The target is high-potential iron-sulfur protein.

Target sequence: MKTSRRHFLMLSVGMSSSLMLSRIAFADTADTLSEADPKAQAVGYKEDASMVDKAKFPAYTAGQTCANCSLFQGKATDTYGGCTLFGDKQVAARGWCSSYSNM

Starting nanobody (VHH), numbered sequentially along the chain: EVQLVESGGGLVQPGGSLTLSCAASGFIENILLMAWYRQAPGKKRELVAGINSDGQPNYMDSVKGRFTISRDNAKNSVYLQMNSLRAEDTAVYYCARWDLIIGPLPHTKTSWGQGTLVTVSS

Here is the predicted structure of the unmutated complex.
Amino acid sequence: MKTSRRHFLMLSVGMSSSLMLSRIAFADTADTLSEADPKAQAVGYKEDASMVDKAKFPAYTAGQTCANCSLFQGKATDTYGGCTLFGDKQVAARGWCSSYSNM
Amino acid sequence: EVQLVESGGGLVQPGGSLTLSCAASGFIENILLMAWYRQAPGKKRELVAGINSDGQPNYMDSVKGRFTISRDNAKNSVYLQMNSLRAEDTAVYYCARWDLIIGPLPHTKTSWGQGTLVTVSS
Repeated sequence: MKTSRRHFLMLSVGMSSSLMLSRIAFADTADTLSEADPKAQAVGYKEDASMVDKAKFPAYTAGQTCANCSLFQGKATDTYGGCTLFGDKQVAARGWCSSYSNM
Repeated sequence: EVQLVESGGGLVQPGGSLTLSCAASGFIENILLMAWYRQAPGKKRELVAGINSDGQPNYMDSVKGRFTISRDNAKNSVYLQMNSLRAEDTAVYYCARWDLIIGPLPHTKTSWGQGTLVTVSS
């Protein structure tokens, strides 16, 4: 009665392949802060600072970006980098939010 | 109005330890971030450590493994445990806080403490 072991092993291999594909896709989408994220919306985060709604955020001044924000964790030449406000999420260096600080 | 009061600064020998405390008073709304900055003589103020609303800490590279930020929400306080102190850690340390102000025109408010001096010298 060894047929069920061989069948069982084939099913395990198939499931492993599906898990690897799912992890790869999930990791790619989990790294970047979405503008639709409720925390991003609460502070008016935009990936492109030129798209900031100045009527809603009148403190925004042209030239303010994540790249020159004291909370930005990337290098000035990075396209995306970490942000102290958003933990494990990456923000666009050319972006902006109302928590902007250039001390 | 939120007021931030730092304490725990002082004179310490190289390799020593200090714990900085920052107590907030006044009405507390939606806290976005609590942070420690420092400013050495003749230098720009720089972010040392922050802890966000999810409790995730972040540190500048030169203090990683030596400094630990933590908070106590019941006491409205944030702490900076500083170990293995070096001469280059000498600075005035400032507590800072970002709050989300909800209302007709939502905005972020930043509050600053007065600063506490840390001197690392033989």

All structures and binding outcomes described here are computational predictions, not experimental measurements.

Round 1 makes three changes to the binder, Q56H/W98Q/T108M. Q56 in CDR2 only grazes target F86, G87 and D88. In CDR3, W98 rests against target L71, S99 and S101 and hydrogen-bonds to the S99 backbone, while T108 lies against target S98 and S99 and hydrogen-bonds to S98. The variant ranks lower than the start, and the model cannot place it reliably. Disturbing two well-connected CDR3 residues is a likely cause, though the three effects cannot be separated.

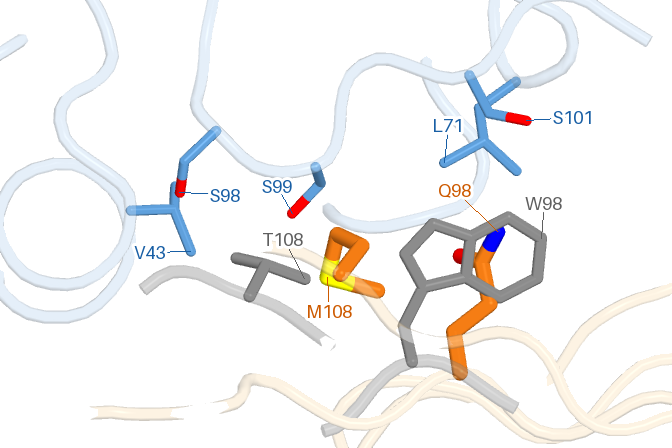
T108M and W98Q near target L71, S98, S99 and S101, with old side chains gray, new ones orange and target residues blue. Each close-up shows one of several predicted models, with close polar atoms joined by dashes; the text goes by what most predictions agree on, which may be fewer bonds.

Round 2 returns to the start and tries G50Y, at a CDR2 glycine in faint contact with target T84. Predicted affinity decreases sharply. No dependable bound structure emerges. Glycine has only a hydrogen for a side chain, so a tyrosine ring may simply have no room here.

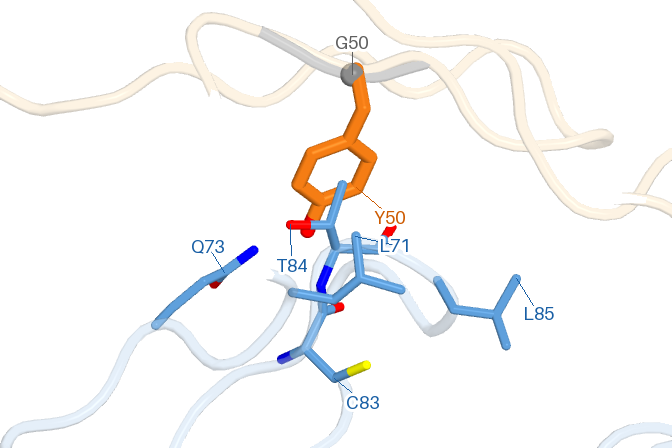
G50Y overlaid on the earlier design's pose, near target L71, Q73 and T84.

Round 3 combines G50Y/S53Q/W98S. Binder G50 and S53 brush target T84 and K39 respectively, and W98 lies across target L71, S99 and S101. By the model, this variant is far less likely to bind than the start. Its position on the target is uncertain. G50Y was very costly alone, so the result says little about the other two changes.

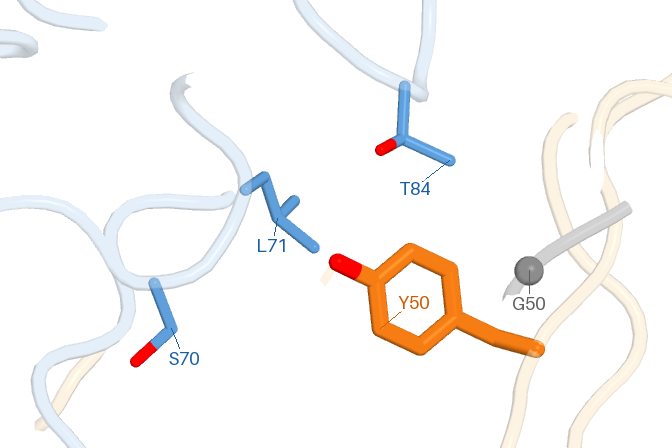
G50Y with target S70, L71 and T84.

In round 4, L100I alters the CDR3 leucine that sits against A42, in a target helix. Predicted affinity is essentially unchanged, and leucine stays. Isoleucine keeps the A42 contact, although binder W98 no longer leans on target S101. The two aliphatic side chains are the same size and seem to cover the alanine's methyl group about equally well.

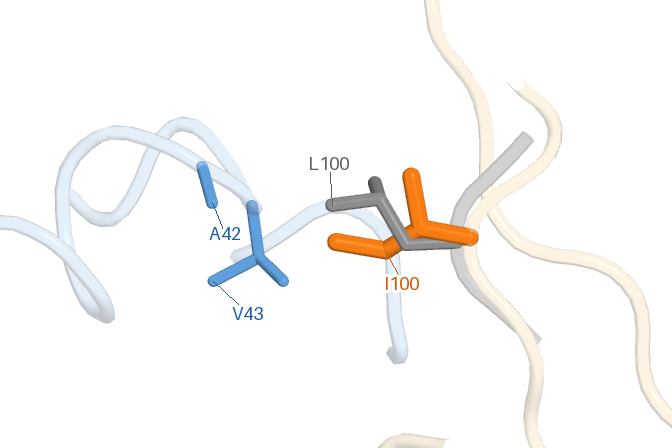
L100I beside target A42 and V43.

Round 5 tests N52Y, replacing a CDR2 asparagine that hydrogen-bonds to the backbone of target L85. The change is predicted to impair binding severely. The model finds no convincing arrangement for the complex, perhaps because a large ring crowds the target loop around L85.

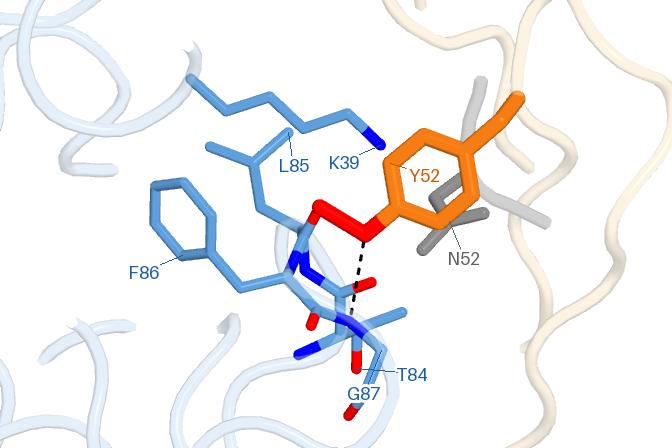
N52Y near target K39, T84 and L85.

Round 6 moves to CDR1 with L32F, where the leucine makes a hydrophobic contact with target V43. This design ranks below the start. Its contacts cannot be assigned with confidence. Phenylalanine is also hydrophobic, so the difficulty probably lies in its larger, flatter shape.

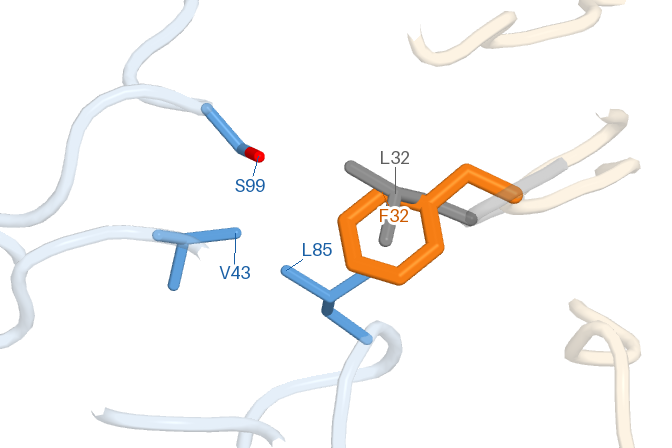
L32F with target V43, L85 and S99.

Round 7 tries N52P, again replacing the asparagine bonded to the backbone of target L85. Predicted affinity increases, making this the best design so far. Proline gives up the hydrogen bond and only skims target K39, T84 and L85, but binder D54 now presses against target K39, and binder N58 against target T84. Proline restricts the backbone and may hold CDR2 in a shape that seats these neighbors better. A residue can matter through the contacts it helps others make.

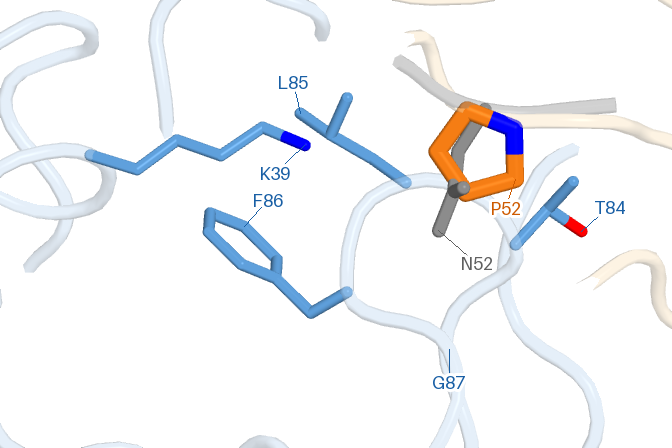
N52P near target K39, T84 and L85.

With P52 carried forward, round 8 makes D54Q. The CDR2 aspartate lies against target K39 and forms a salt bridge with it. The variant ranks far lower, and no reliable binding geometry is found. Glutamine can form hydrogen bonds, but it is longer and neutral, which suggests that the charge pairing with lysine is important.

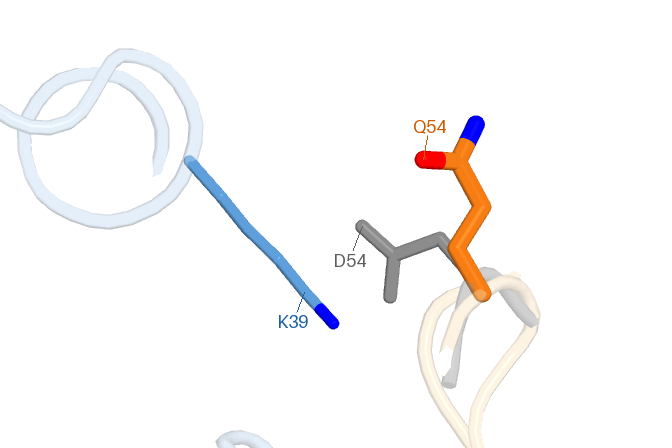
D54Q overlaid on the earlier design's pose, beside target K39.

Round 9 introduces W98Y at the tryptophan that covers target L71, S99 and S101 and bonds to the S99 backbone. The change is predicted to improve binding and joins N52P in the best design so far. Tyrosine keeps the L71 contact and hydrogen-bonds to S101 instead. Binder P106 also settles against target K56 and F57, while binder Y37 loses its hydrogen bond to target S70 and binder T108 eases off target S98. A smaller ring with a hydroxyl may suit this mixed surface of leucine and serines and allow CDR3 to readjust.

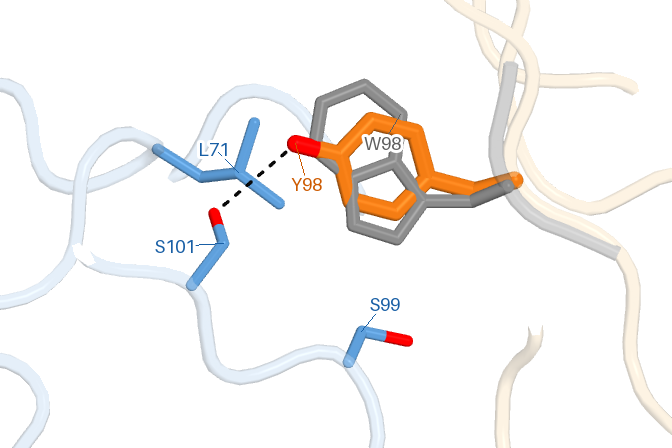
W98Y with target L71, S99 and S101.

In round 10, L32H replaces the CDR1 leucine next to target V43. The model makes this variant much less likely to bind and leaves its placement unresolved. Histidine is both flat and polar, plausibly a poor partner for valine's methyl groups. Taken with L32F, this points toward an aliphatic side chain here.

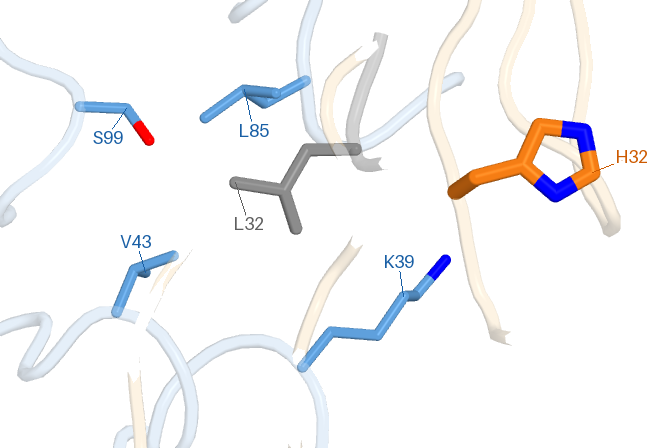
L32H among target K39, V43 and L85.

Round 11 applies G50L/D54E/L105F. Binder G50 sits at the edge of target T84, D54 pairs with target K39, and L105 in CDR3 lies along target K56. Predicted affinity decreases greatly. There is no trustworthy structure to inspect. Added bulk at position 50 could be responsible, but so could the longer acid or the new ring, so this round does not establish whether glutamate can stand in for aspartate.

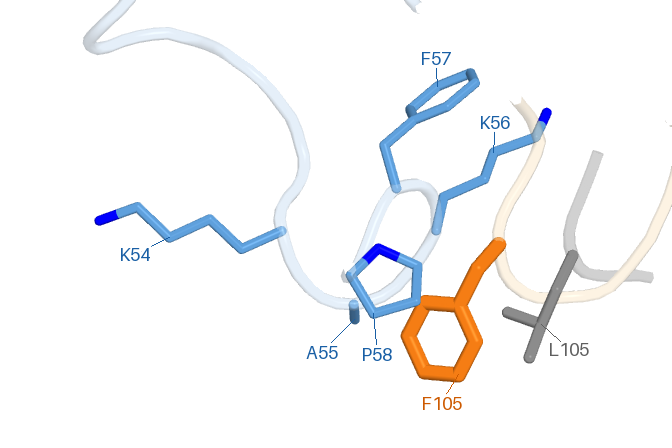
L105F overlaid on the earlier design's pose, near target A55, K56, F57 and P58.

Round 12 tests D54Y on the salt-bridge partner of target K39. It ranks far below the best design so far. Tyrosine still rests against the lysine, but the salt bridge is gone. Contact alone is apparently not enough: both neutral replacements, glutamine and tyrosine, fare badly, consistent with a need for negative charge.

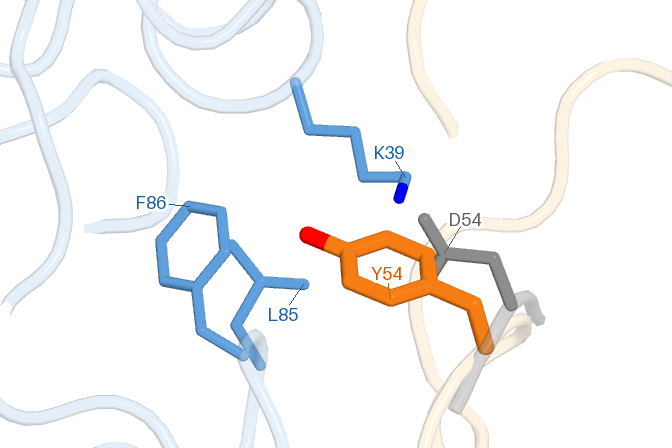
D54Y with target K39, L85 and F86.

Round 13 makes L100Y at the leucine covering target A42. A large decrease in predicted affinity follows. Tyrosine keeps that contact and even adds a hydrogen bond to the A42 backbone, yet binder L105 and P106 both lose contact with target K56. Since isoleucine was tolerated, the likely problem is that the larger ring displaces the rest of CDR3. A new hydrogen bond has to be weighed against what is lost elsewhere.

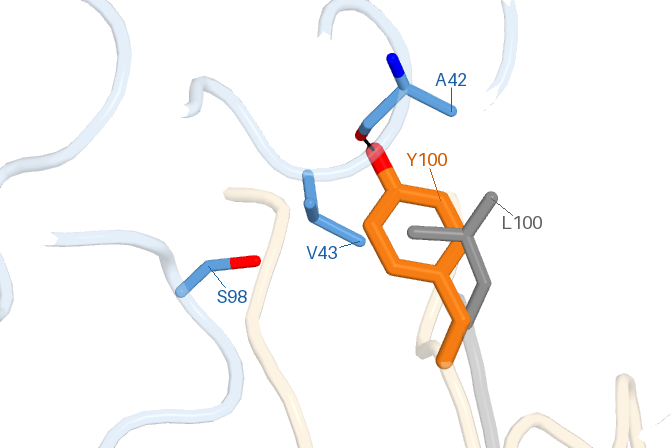
L100Y near target A42, V43 and S98.

Round 14 brings in N58T/H107G/T110I. N58 in CDR2 lies against target T84 and hydrogen-bonds to its side chain and backbone, as well as to target Q73. In CDR3, H107 scarcely reaches target S98, and T110 has no consistent partner. The combination ranks higher, and all three changes pass into the best design so far.

T58 retains hydrogen bonding only to target T84, G107 lightly meets target F57 and S98, and I110 grazes target Y100 and S101. The firmer new contacts appear elsewhere: binder L32 with target L85, Y98 with target S99, and T108 with target S98. The changes may together let the binder sit more snugly, but none can be credited individually.

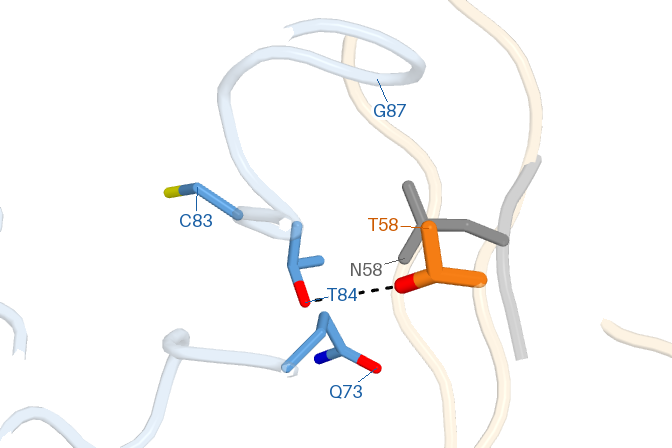
N58T with target Q73, T84 and G87.

Round 15 tries P52L at the proline lying loosely beside target K39, T84 and L85. This is predicted to impair binding. Leucine makes firmer contact with L85, but binder D54 loses both its packing and its salt bridge with target K39, and binder T58 loses its hydrogen bond to target T84. As the tyrosine result also suggested, position 52 seems to need a compact residue that leaves its neighbors well positioned.

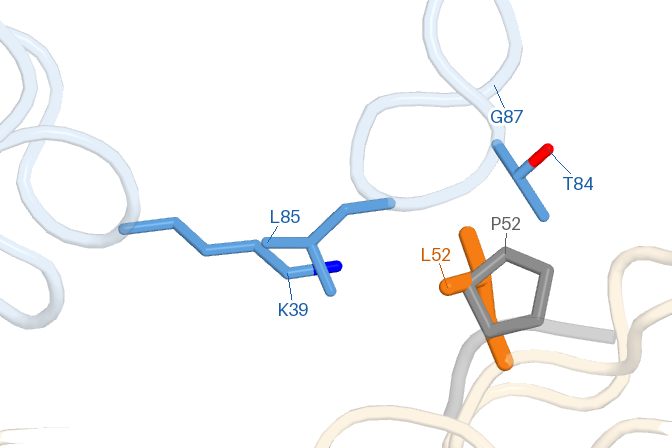
P52L near target K39, T84 and L85.

In round 16 the changes are G50Y/L105Y/P106R. Binder G50 is just within reach of target T84, L105 contacts target K56, and P106 contacts target K56 and F57. By the model, the variant is far less likely to bind, and it has no well-defined bound position. G50Y could account for this alone. Arginine near a target lysine might add repulsion, but that effect is not isolated.

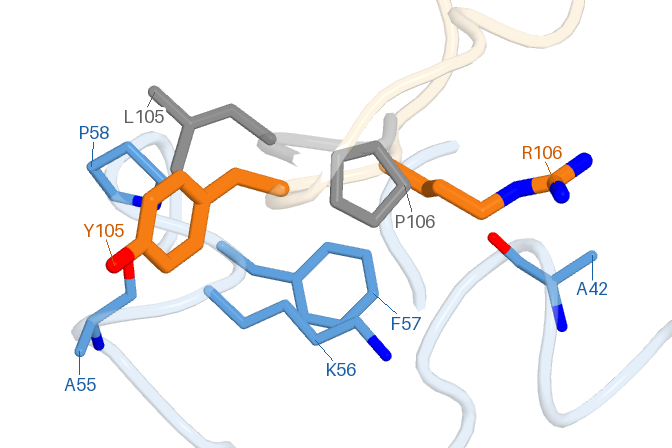
P106R and L105Y overlaid on the earlier design's pose, near target K56, F57 and P58.

Round 17 tests L32T/L33F/Y98W. In CDR1, L32 touches target V43 and L85, and L33 touches target L71 and T84. Y98 lies against target L71 and S99 and bonds to target S101. Predicted affinity decreases steeply, and the model cannot settle on a complex. Threonine offers less nonpolar surface, and two enlarged side chains may compete for space around target L71, though the share of each change is unknown.

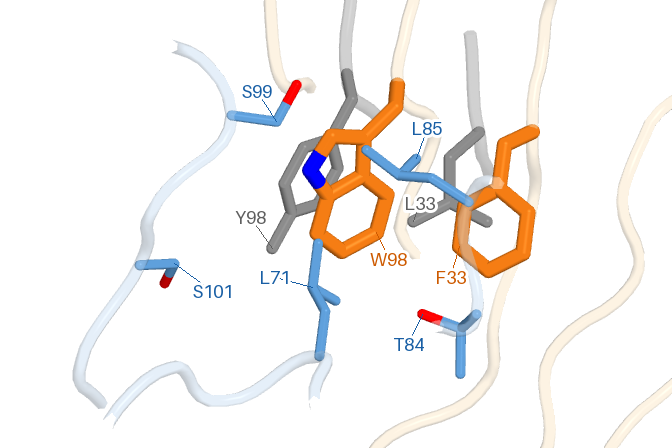
Y98W and L33F with target L71, T84, S99 and S101.

Round 18 makes T108M alone. The threonine nestles against target S98 and S99, hydrogen-bonding to their side chains and backbone. The change is predicted to impair binding strongly. Methionine keeps only a packing contact with S99, and binder Y98 loses its own contact with that serine. With no hydroxyl, methionine cannot maintain the polar network, which probably explains the loss.

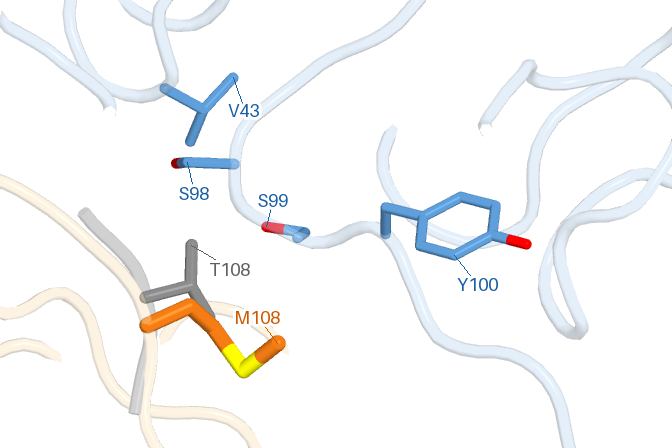
T108M beside target S98, S99 and Y100.

Round 19 tries G107A at the glycine that brushes target F57 and S98. The ranking hardly moves, so glycine is kept. Alanine has only a glancing contact with S98. Binder L32 gains contact with target K39 and binder T58 with target G87, while binder T108 packs less closely on target S98. The added methyl appears to be absorbed by small, offsetting shifts.

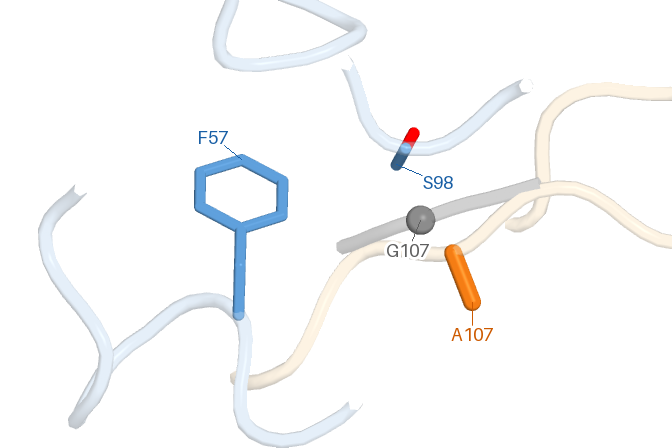
G107A near target F57 and S98.

The best design overall comes from round 14. It carries N52P/N58T/W98Y/H107G/T110I, ranks far higher than the start, and has a confidently predicted interface.

Final sequence: EVQLVESGGGLVQPGGSLTLSCAASGFIENILLMAWYRQAPGKKRELVAGIPSDGQPTYMDSVKGRFTISRDNAKNSVYLQMNSLRAEDTAVYYCARYDLIIGPLPGTKISWGQGTLVTVSS

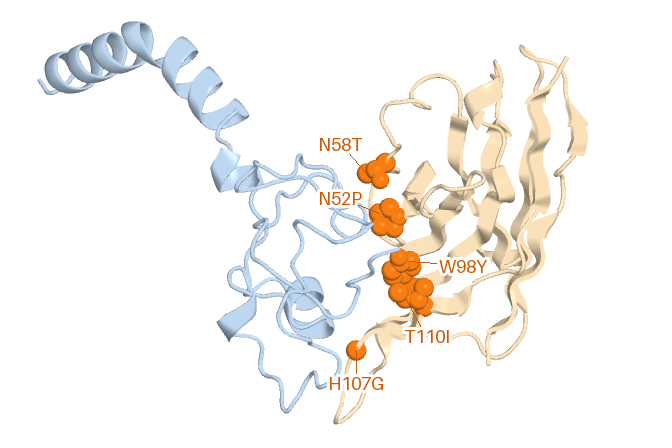
The whole final complex, with the target pale blue, the binder pale orange and the side chains that differ from the start as orange spheres.

For this target, the predictions favor a few precise polar contacts set among moderately sized hydrophobic ones. The binder is best served by aspartate at 54 to pair with target K39, threonine at 108 to hydrogen-bond with target S98 and S99, and tyrosine at 98 to span target L71 and S101. Leucine at 32 suits target V43 and L85, and either leucine or isoleucine at 100 suits target A42.

The modelled interface also draws on binder L33 and L47 against target L71 and T84, binder L105 and P106 around target K56 and F57, and binder framework residues Y37, R45 and W112 around target M103, although none of these was varied alone. In CDR2, the predictions favor glycine at 50 and proline at 52. Binder T58, G107 and I110 are supported as a set, with alanine also tolerated at 107.

The predictions argue against tyrosine at binder positions 50 or 100, bulky residues at 52, rings at 32, a neutral residue at 54, and methionine in place of the hydroxyl-bearing threonine at 108. They favor side chains that leave neighboring contacts intact over larger ones that gain a contact of their own at their neighbors' expense.